# Editing a minibinder against a DUF2867 domain-containing protein

The binder covered an exposed β-strand, and the face of a neighbouring helix, on a DUF2867 domain-containing protein from Actinosynnema sp. ALI-1.44. The strand offered backbone hydrogen bonds and several hydrophobic side chains, while the helix carried arginines.

Target sequence: MGLLDVVDYQDSYVVIGSPGLRAGRSADALAALAFGSVPRLRGVVAALQRCVLRLRLDASSSAPLSGWKRLRDEPDEAVYGVDGTLLVLRLVVSATAAKIQVSTLVRFDKPAGRLLWAVAGPVHRVVARVVLHRGIDAARRENTRPA

Starting binder, 84 residues: LSDEELDRLIREAIRTGDPRFIDELIERVDDPRIRRFLEAFKRELEEERTFLIEIEQLGPNRFRYTLRAPSGTYEVEFEYRRRR

In silico complex, binder last:
């Protein structure tokens, strides 16, 4: 996978018991659906990533996360990334018939990055749960839509 | 079971989603907190509910698993050196 040479922090959110939830979508399409379901939150998070975490967001990117680069786009796995001077982030979305997993990987390049993540990490976990719940709801609504 | 081996087996149970594998794992675990976690995991799979498992790295050698289900929240922590 080669996502980061050093992983100083990681977490995963695994949605289990979802055999019909994916409905043939790629991992990237699942991410797009989830982040697309929370546009205001996505915008606020991007502003904090740029201003507080000093992440270098790419305005030209088409990735589901505002300003992140799409690093990998396979049917069962999508990888997104953003770099900054203080820390480096990767988000991995993987999917099988039985589960959907979202992993966040962080490398700290400066002590200030570690300190900022001590505060931002708990916020990230709340945001991750919100995005997941809204994404599950959005996927279920889309899956039951008349053709 | 060492924490490293237990973590590996729990990750495999997450990967497969098979409640019978979890039964086999429960029989090999002595820690009642870990058993309660695994029993909740099995129950959610058997009832075919959608539920969430969170895995958080607390330090270089420490990990926390949290199962969030309508029935409650269950947590276990492991400490081991992860091989690269």
């Amino acid at each position: 996978m080669g996502l980061l040479d050093v992983v100083d922090y990681q977490d995963s959110y695994v949605v289990i018991g979802s055999p019909g939830l994916r409905a043939g979508r790629s991992a990237d399409a699942l991410a797009a659906l989830a982040f697309g379901s929370v546009p205001r939150l996505r915008g606020v998070v991007a502003a904090l990533q740029r201003c507080v975490l000093r992440l270098r967001l790419d305005a030209s990117s088409s990735a589901p996360l505002s300003g992140w680069k799409r690093l990998r786009d396979e049917p069962d796995e999508a990888v997104y990334g953003v770099d900054g001077t203080l820390l480096v982030l990767r988000l991995v979305v993987s999917a099988t018939a039985a589960k959907i997993q979202v992993s966040t990987l962080v490398r700290f390049d400066k002590p200030a990055g570690r300190l900022l993540w001590a505060v931002a990490g708990p916020v990230h976990r709340v945001v991750a749960r919100v995005v997941l719940h809204r994404g599950i709801d959005a996927a279920r609504r889309e899956n039951t839509r008349p053709a | 079971l060492s924490d490293e081996e237990l973590d590996r087996l729990i990750r495999e149970a997450i990967r497969t989603g098979d409640p019978r594998f979890i039964d086999e794992l429960i029989e090999r675990v002595d820690d009642p907190r870990i058993r309660r976690f695994l029993e909740a995991f099995k129950r959610e799979l058997e009832e075919e509910r959608t539920f969430l498992i969170e895995i958080e790295q607390l330090g270089p050698n420490r990990f926390r698993y949290t199962l969030r289900a309508p029935s409650g929240t269950y947590e276990v922590e492991f400490e081991y050196r992860r091989r690269r």

In the starting design, the binder's first strand paired with the target's, with binder F51, I53, I55 and Q57 bonded to the backbone of target I16, V14, S12 and Q10, respectively. All structures and outcomes here were computed, and none was tested in the laboratory. Edits always refer to the binder.

## R15E+R49N

Binder R15, in the first helix, grazed target K99, and loop residue R49 lay at the fringe of target I16 and G17. Predicted binding improved, and this mutant became the best design so far.

E15 formed a salt bridge with target K99, while N49 stayed marginal. Replacing a positive charge with a negative one beside a lysine probably helped, although the edits were not tested separately.

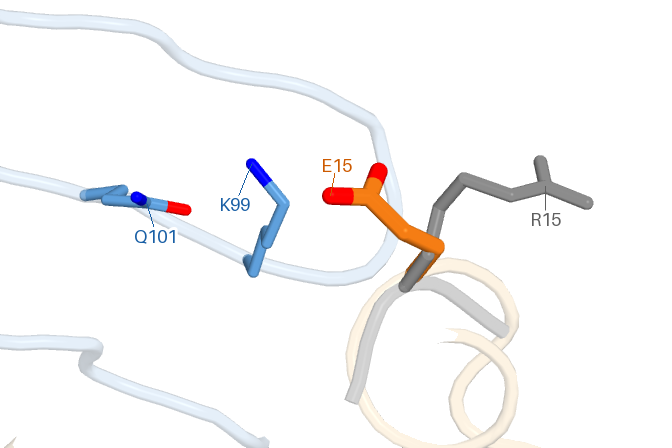
R15E near target K99 and Q101, with the old side chain in gray, the new one in orange and target residues in blue. Each close-up shows one of several predicted models, with close polar atoms joined by dashes; the discussion ignores those that don't recur across predictions.

## I53V+E54S

Binder I53 paired with the backbone of target V14 and packed against I16. Its neighbour E54 rested on target Y13 and made salt bridges with R125 and R129. With both shortened, predicted binding fell sharply.

The binder adopted a different pose, in which neither new residue held a steady contact. Lost packing, lost charge pairing or both could have been responsible.

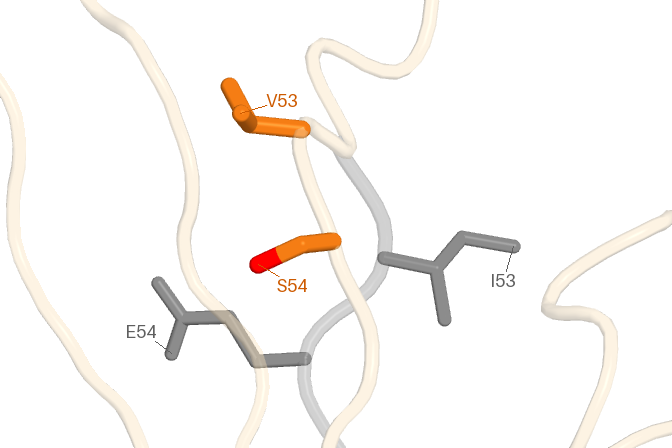
Close-up of I53V+E54S.

## F51Q

At the start of the binder's first strand, F51 bonded to the backbone of target I16 and lay against its side chain. Glutamine brought a large reduction in predicted binding.

The binder shifted, leaving Q51 against target H133. Glutamine can make the same backbone bonds as phenylalanine, so the missing hydrophobic ring was the likelier cause.

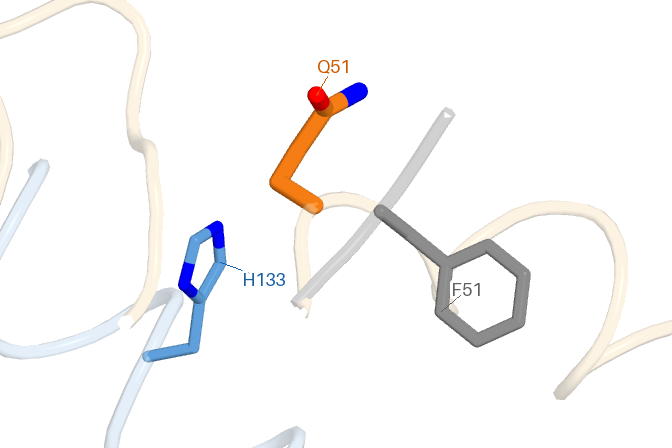
F51Q with target H133.

## R84Q

R84, the binder's last residue, had no lasting contact with the target. Predicted binding was essentially unchanged, and the edit was not kept.

Q84 also stayed clear of the target. Elsewhere, binder I14 gained packing on target V14 and binder Q57 on target Y9, without evident benefit.

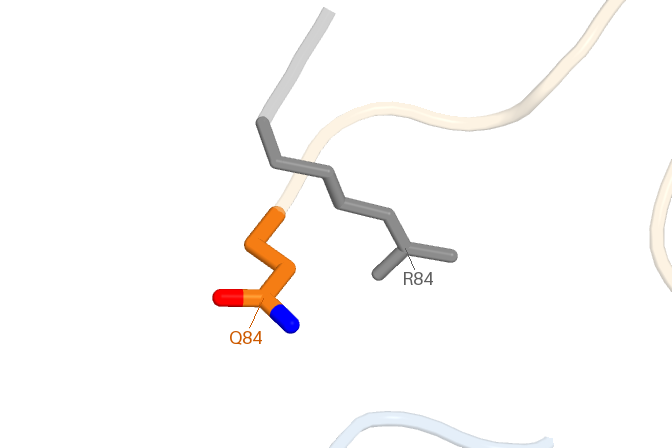
Close-up of R84Q.

## E54D

This edit kept the charge of binder E54 but removed one methylene from the side chain that reached target Y13, R125 and R129. Predicted binding was greatly reduced.

The pose changed, and D54 found no stable partner. Negative charge alone was not enough, which suggested that the position needed the length to lie across target Y13.

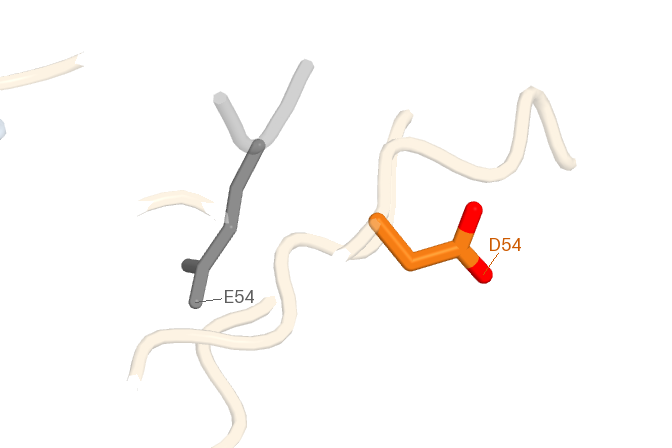
Close-up of E54D.

## N49L

Binder N49, in the loop before the first strand, only brushed target I16 and G17. The leucine mutant showed reduced predicted binding.

L49 remained just as peripheral, so the contacts did not explain the loss. Asparagine readily adopts turn conformations and may have suited this loop better.

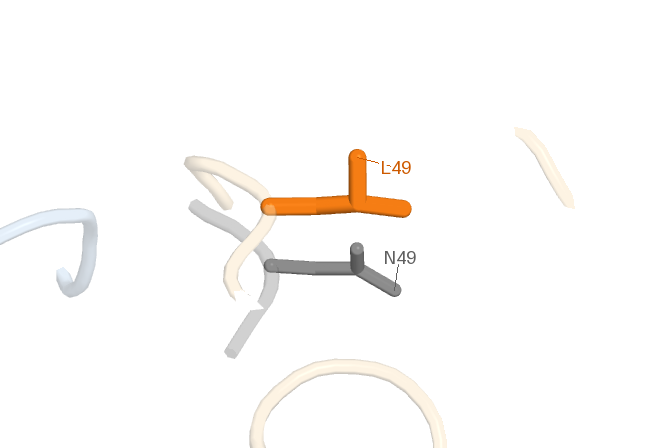
Close-up of N49L.

## N49F

The same binder asparagine, at the margin of target I16 and G17, was next replaced with phenylalanine. Predicted binding was reduced here too.

The ring gained no real purchase. Binder I14 lost its packing on target I16, while binder Q57 gained some on target Y9. As with leucine, a hydrophobic group with nowhere to bury itself may have been a poor fit for the loop.

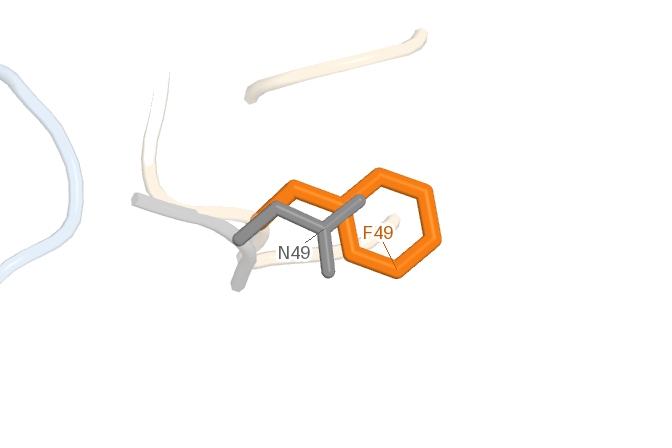
Close-up of N49F.

## E54W+E56Q

Binder E54 touched target Y13, R125 and R129, while E56, further along the strand, packed on target Y9 and R125 and formed a salt bridge with the latter. Replacing both left predicted binding about the same, and the mutant was set aside.

The salt bridges disappeared, but W54 still lay on target Y13 and Q56 on target R125. Binder F63 also gained packing on target Q10, while L52 lost its contact with target V14. Alongside E54D, this suggested that reach and packing mattered more than charge at position 54.

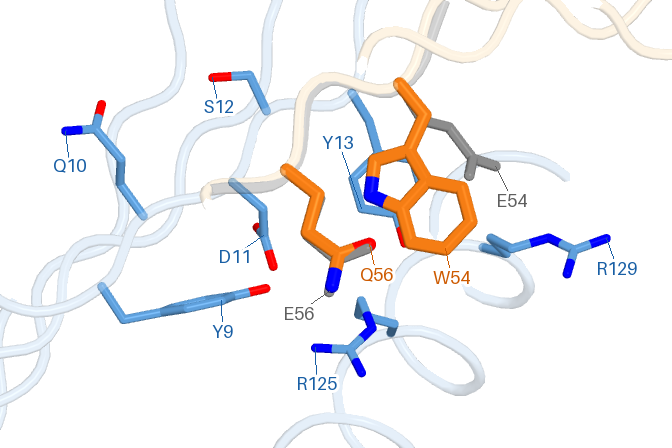
E54W+E56Q among target Y9, Q10, D11, S12, Y13, R125 and R129.

## L45V

Binder L45, in the third helix, made only glancing contact with target I16. Valine made no appreciable difference to predicted binding and was not adopted.

V45 had no steady target contact, and binder I14 moved its packing from target I16 to V14. The leucine had apparently contributed little to the interface.

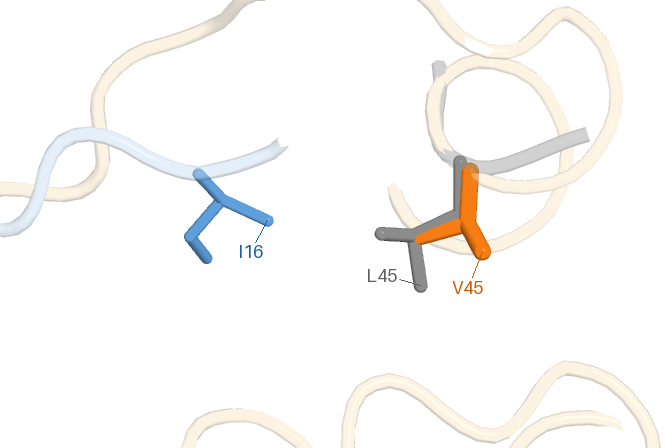
L45V with target I16.

## T16K

Binder T16, in the first helix, sat just within reach of target A98. Predicted binding held level with lysine, so threonine stayed.

K16 did not settle against the target. A flexible, charged side chain at this edge could presumably remain in water at little cost.

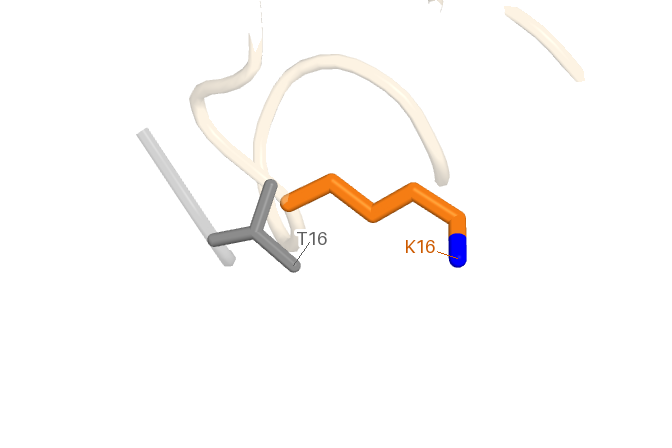
Close-up of T16K.

## I53L+E56D

Binder I53 engaged target V14 and I16, and binder E56 engaged target Y9 and R125. Although both edits were chemically conservative, predicted binding dropped steeply.

L53 preserved the backbone pairing and the packing on target I16, though binder L52 lost contact with target V14. D56 lost the glutamate's contacts and sat near the like charge of target D11. That repulsion was a plausible cause and fitted the earlier tolerance of the longer, neutral Q56, but a contribution from I53L could not be excluded.

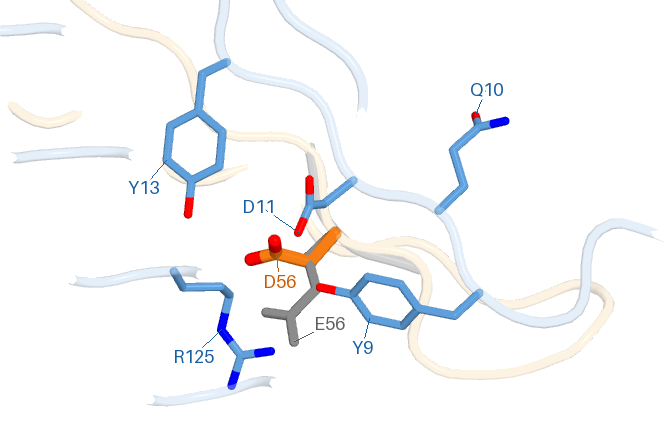
E56D with target Y9, Q10, D11, Y13 and R125.

## F51E

Here glutamate replaced binder F51, which met target I16 through both backbone and side chain. The predicted loss of binding was large.

The binder docked differently, and E51 had no consistent target contact. Neutral glutamine and charged glutamate had now both displaced the binder, pointing to a need for hydrophobic cover over target I16.

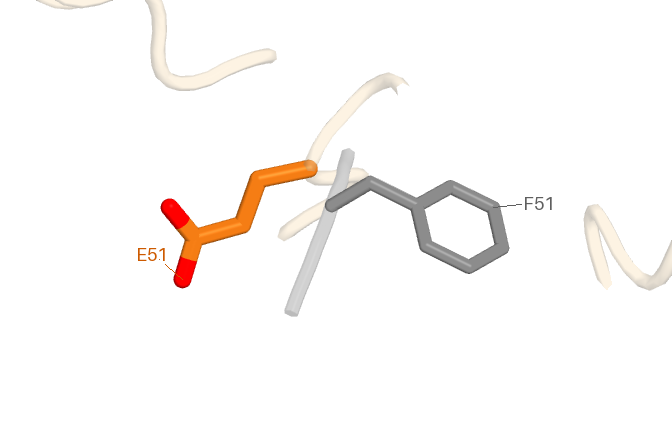
Close-up of F51E.

## I53F

Binder I53, paired with target V14 and packed on I16, was enlarged to phenylalanine. This reduced predicted binding.

F53 retained those interactions, but binder L52 again lost its packing on target V14, as it had with I53L+E56D. That contact had also vanished harmlessly with E54W+E56Q, so it was an incomplete explanation. The compact, β-branched isoleucine may simply have fitted the paired strands better.

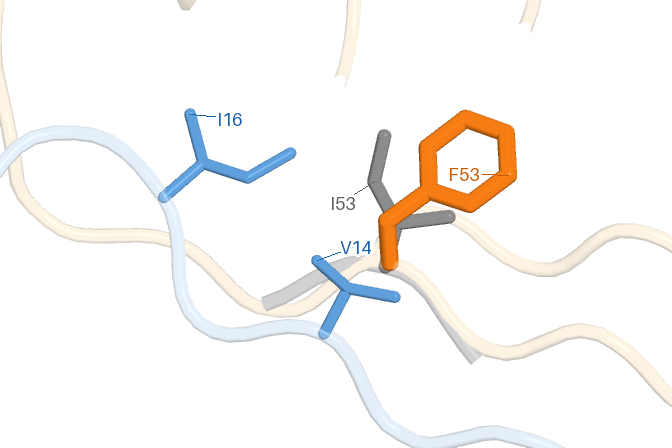
I53F with target V14 and I16.

## L45K+I53D

Charges replaced binder L45, at the edge of target I16, and binder I53, which packed on that residue and paired with target V14. Predicted binding went down.

In the resulting new pose, D53 had no steady contact and K45 lay near the like charge of target R129. Aspartate is poorly suited to both strands and hydrophobic patches, making it a likely contributor, though the lysine's share was unknown.

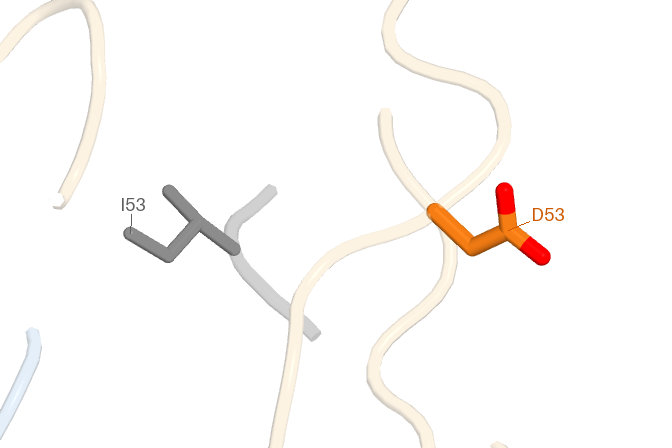
Close-up of I53D.

## G17L

Binder G17, in the loop after the first helix, scarcely touched target A98. Leucine improved predicted binding, and this mutant took over as the best design so far.

L17 packed against target I16, A98 and K99, apparently filling space that glycine had left empty. Binder I14 traded packing on target I16 for V14 and gained a backbone hydrogen bond to target K99. Further away, binder E56 lost its salt bridge with target R125 and gained a hydrogen bond to Y13. The added hydrophobic contact was the most direct explanation for the gain.

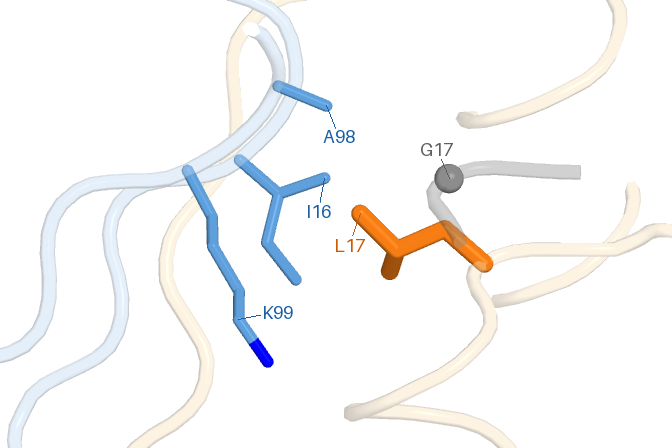
G17L with target I16, A98 and K99.

## E54D with L17 in place

In the updated design, binder E54 packed on target Y13 and formed a salt bridge with R129. Shortening it to aspartate again cut predicted binding heavily.

The pose changed and D54 made no lasting contact. The extra packing from binder L17 evidently could not compensate for a short side chain in the middle of the strand.

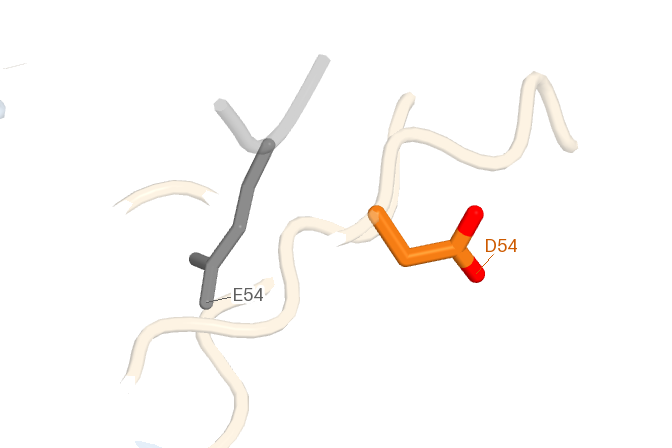
Close-up of E54D in the binder carrying L17.

## E15D

Binder E15, the salt-bridge partner of target K99, was shortened in the same way. Predicted binding remained about the same, and glutamate was retained.

D15 kept the salt bridge. Unlike position 54, this site tolerated the shorter acid, perhaps because the flexible lysine could adjust to meet it.

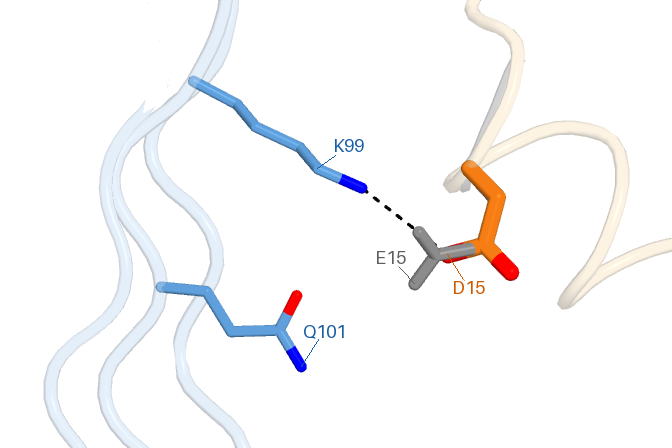
E15D with target K99 and Q101.

## The final design: R15E+G17L+R49N

The best design overall carried these three edits. Its predicted binding was greatly improved over the start, and its interface was modelled with confidence.

Final sequence: LSDEELDRLIREAIETLDPRFIDELIERVDDPRIRRFLEAFKRELEEENTFLIEIEQLGPNRFRYTLRAPSGTYEVEFEYRRRR

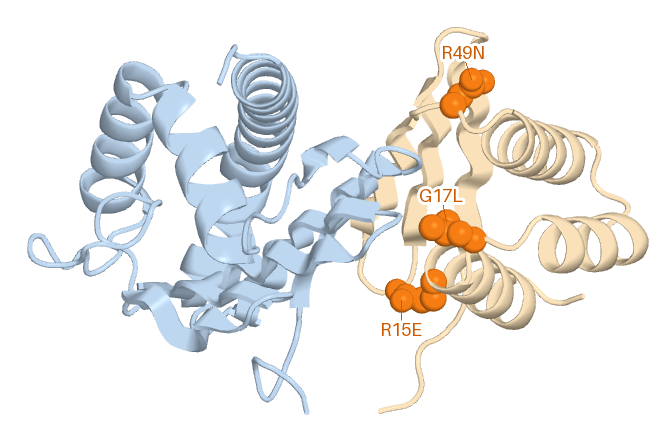
The final complex, with the target in pale blue, the binder in pale orange and side chains that differ from the start as orange spheres.

## What this target wants from a binder

The predictions favored a binder strand paired with target Q10 to I16 through positions 51, 53, 55 and 57. Hydrophobic cover for target I16 appeared central, and phenylalanine at binder 51 and isoleucine at 53 fared best among the residues tried. On the strand's other face, they favored side chains long enough to reach target Y13 from position 54 and R125 from 56. Glutamates served, as did tryptophan and glutamine together.

Beside the strand, the predictions favored leucine at binder 17, against target I16, A98 and K99, and were consistent with either acidic residue at 15 facing K99. Binder positions 16, 45 and 84 tolerated the single edits tried.

They argued against polar residues at binder 51, an aromatic ring at 53, aspartate at 54 and large hydrophobic residues at 49. Aspartate at 53 or 56 also looked unfavorable, though each was seen only alongside another edit.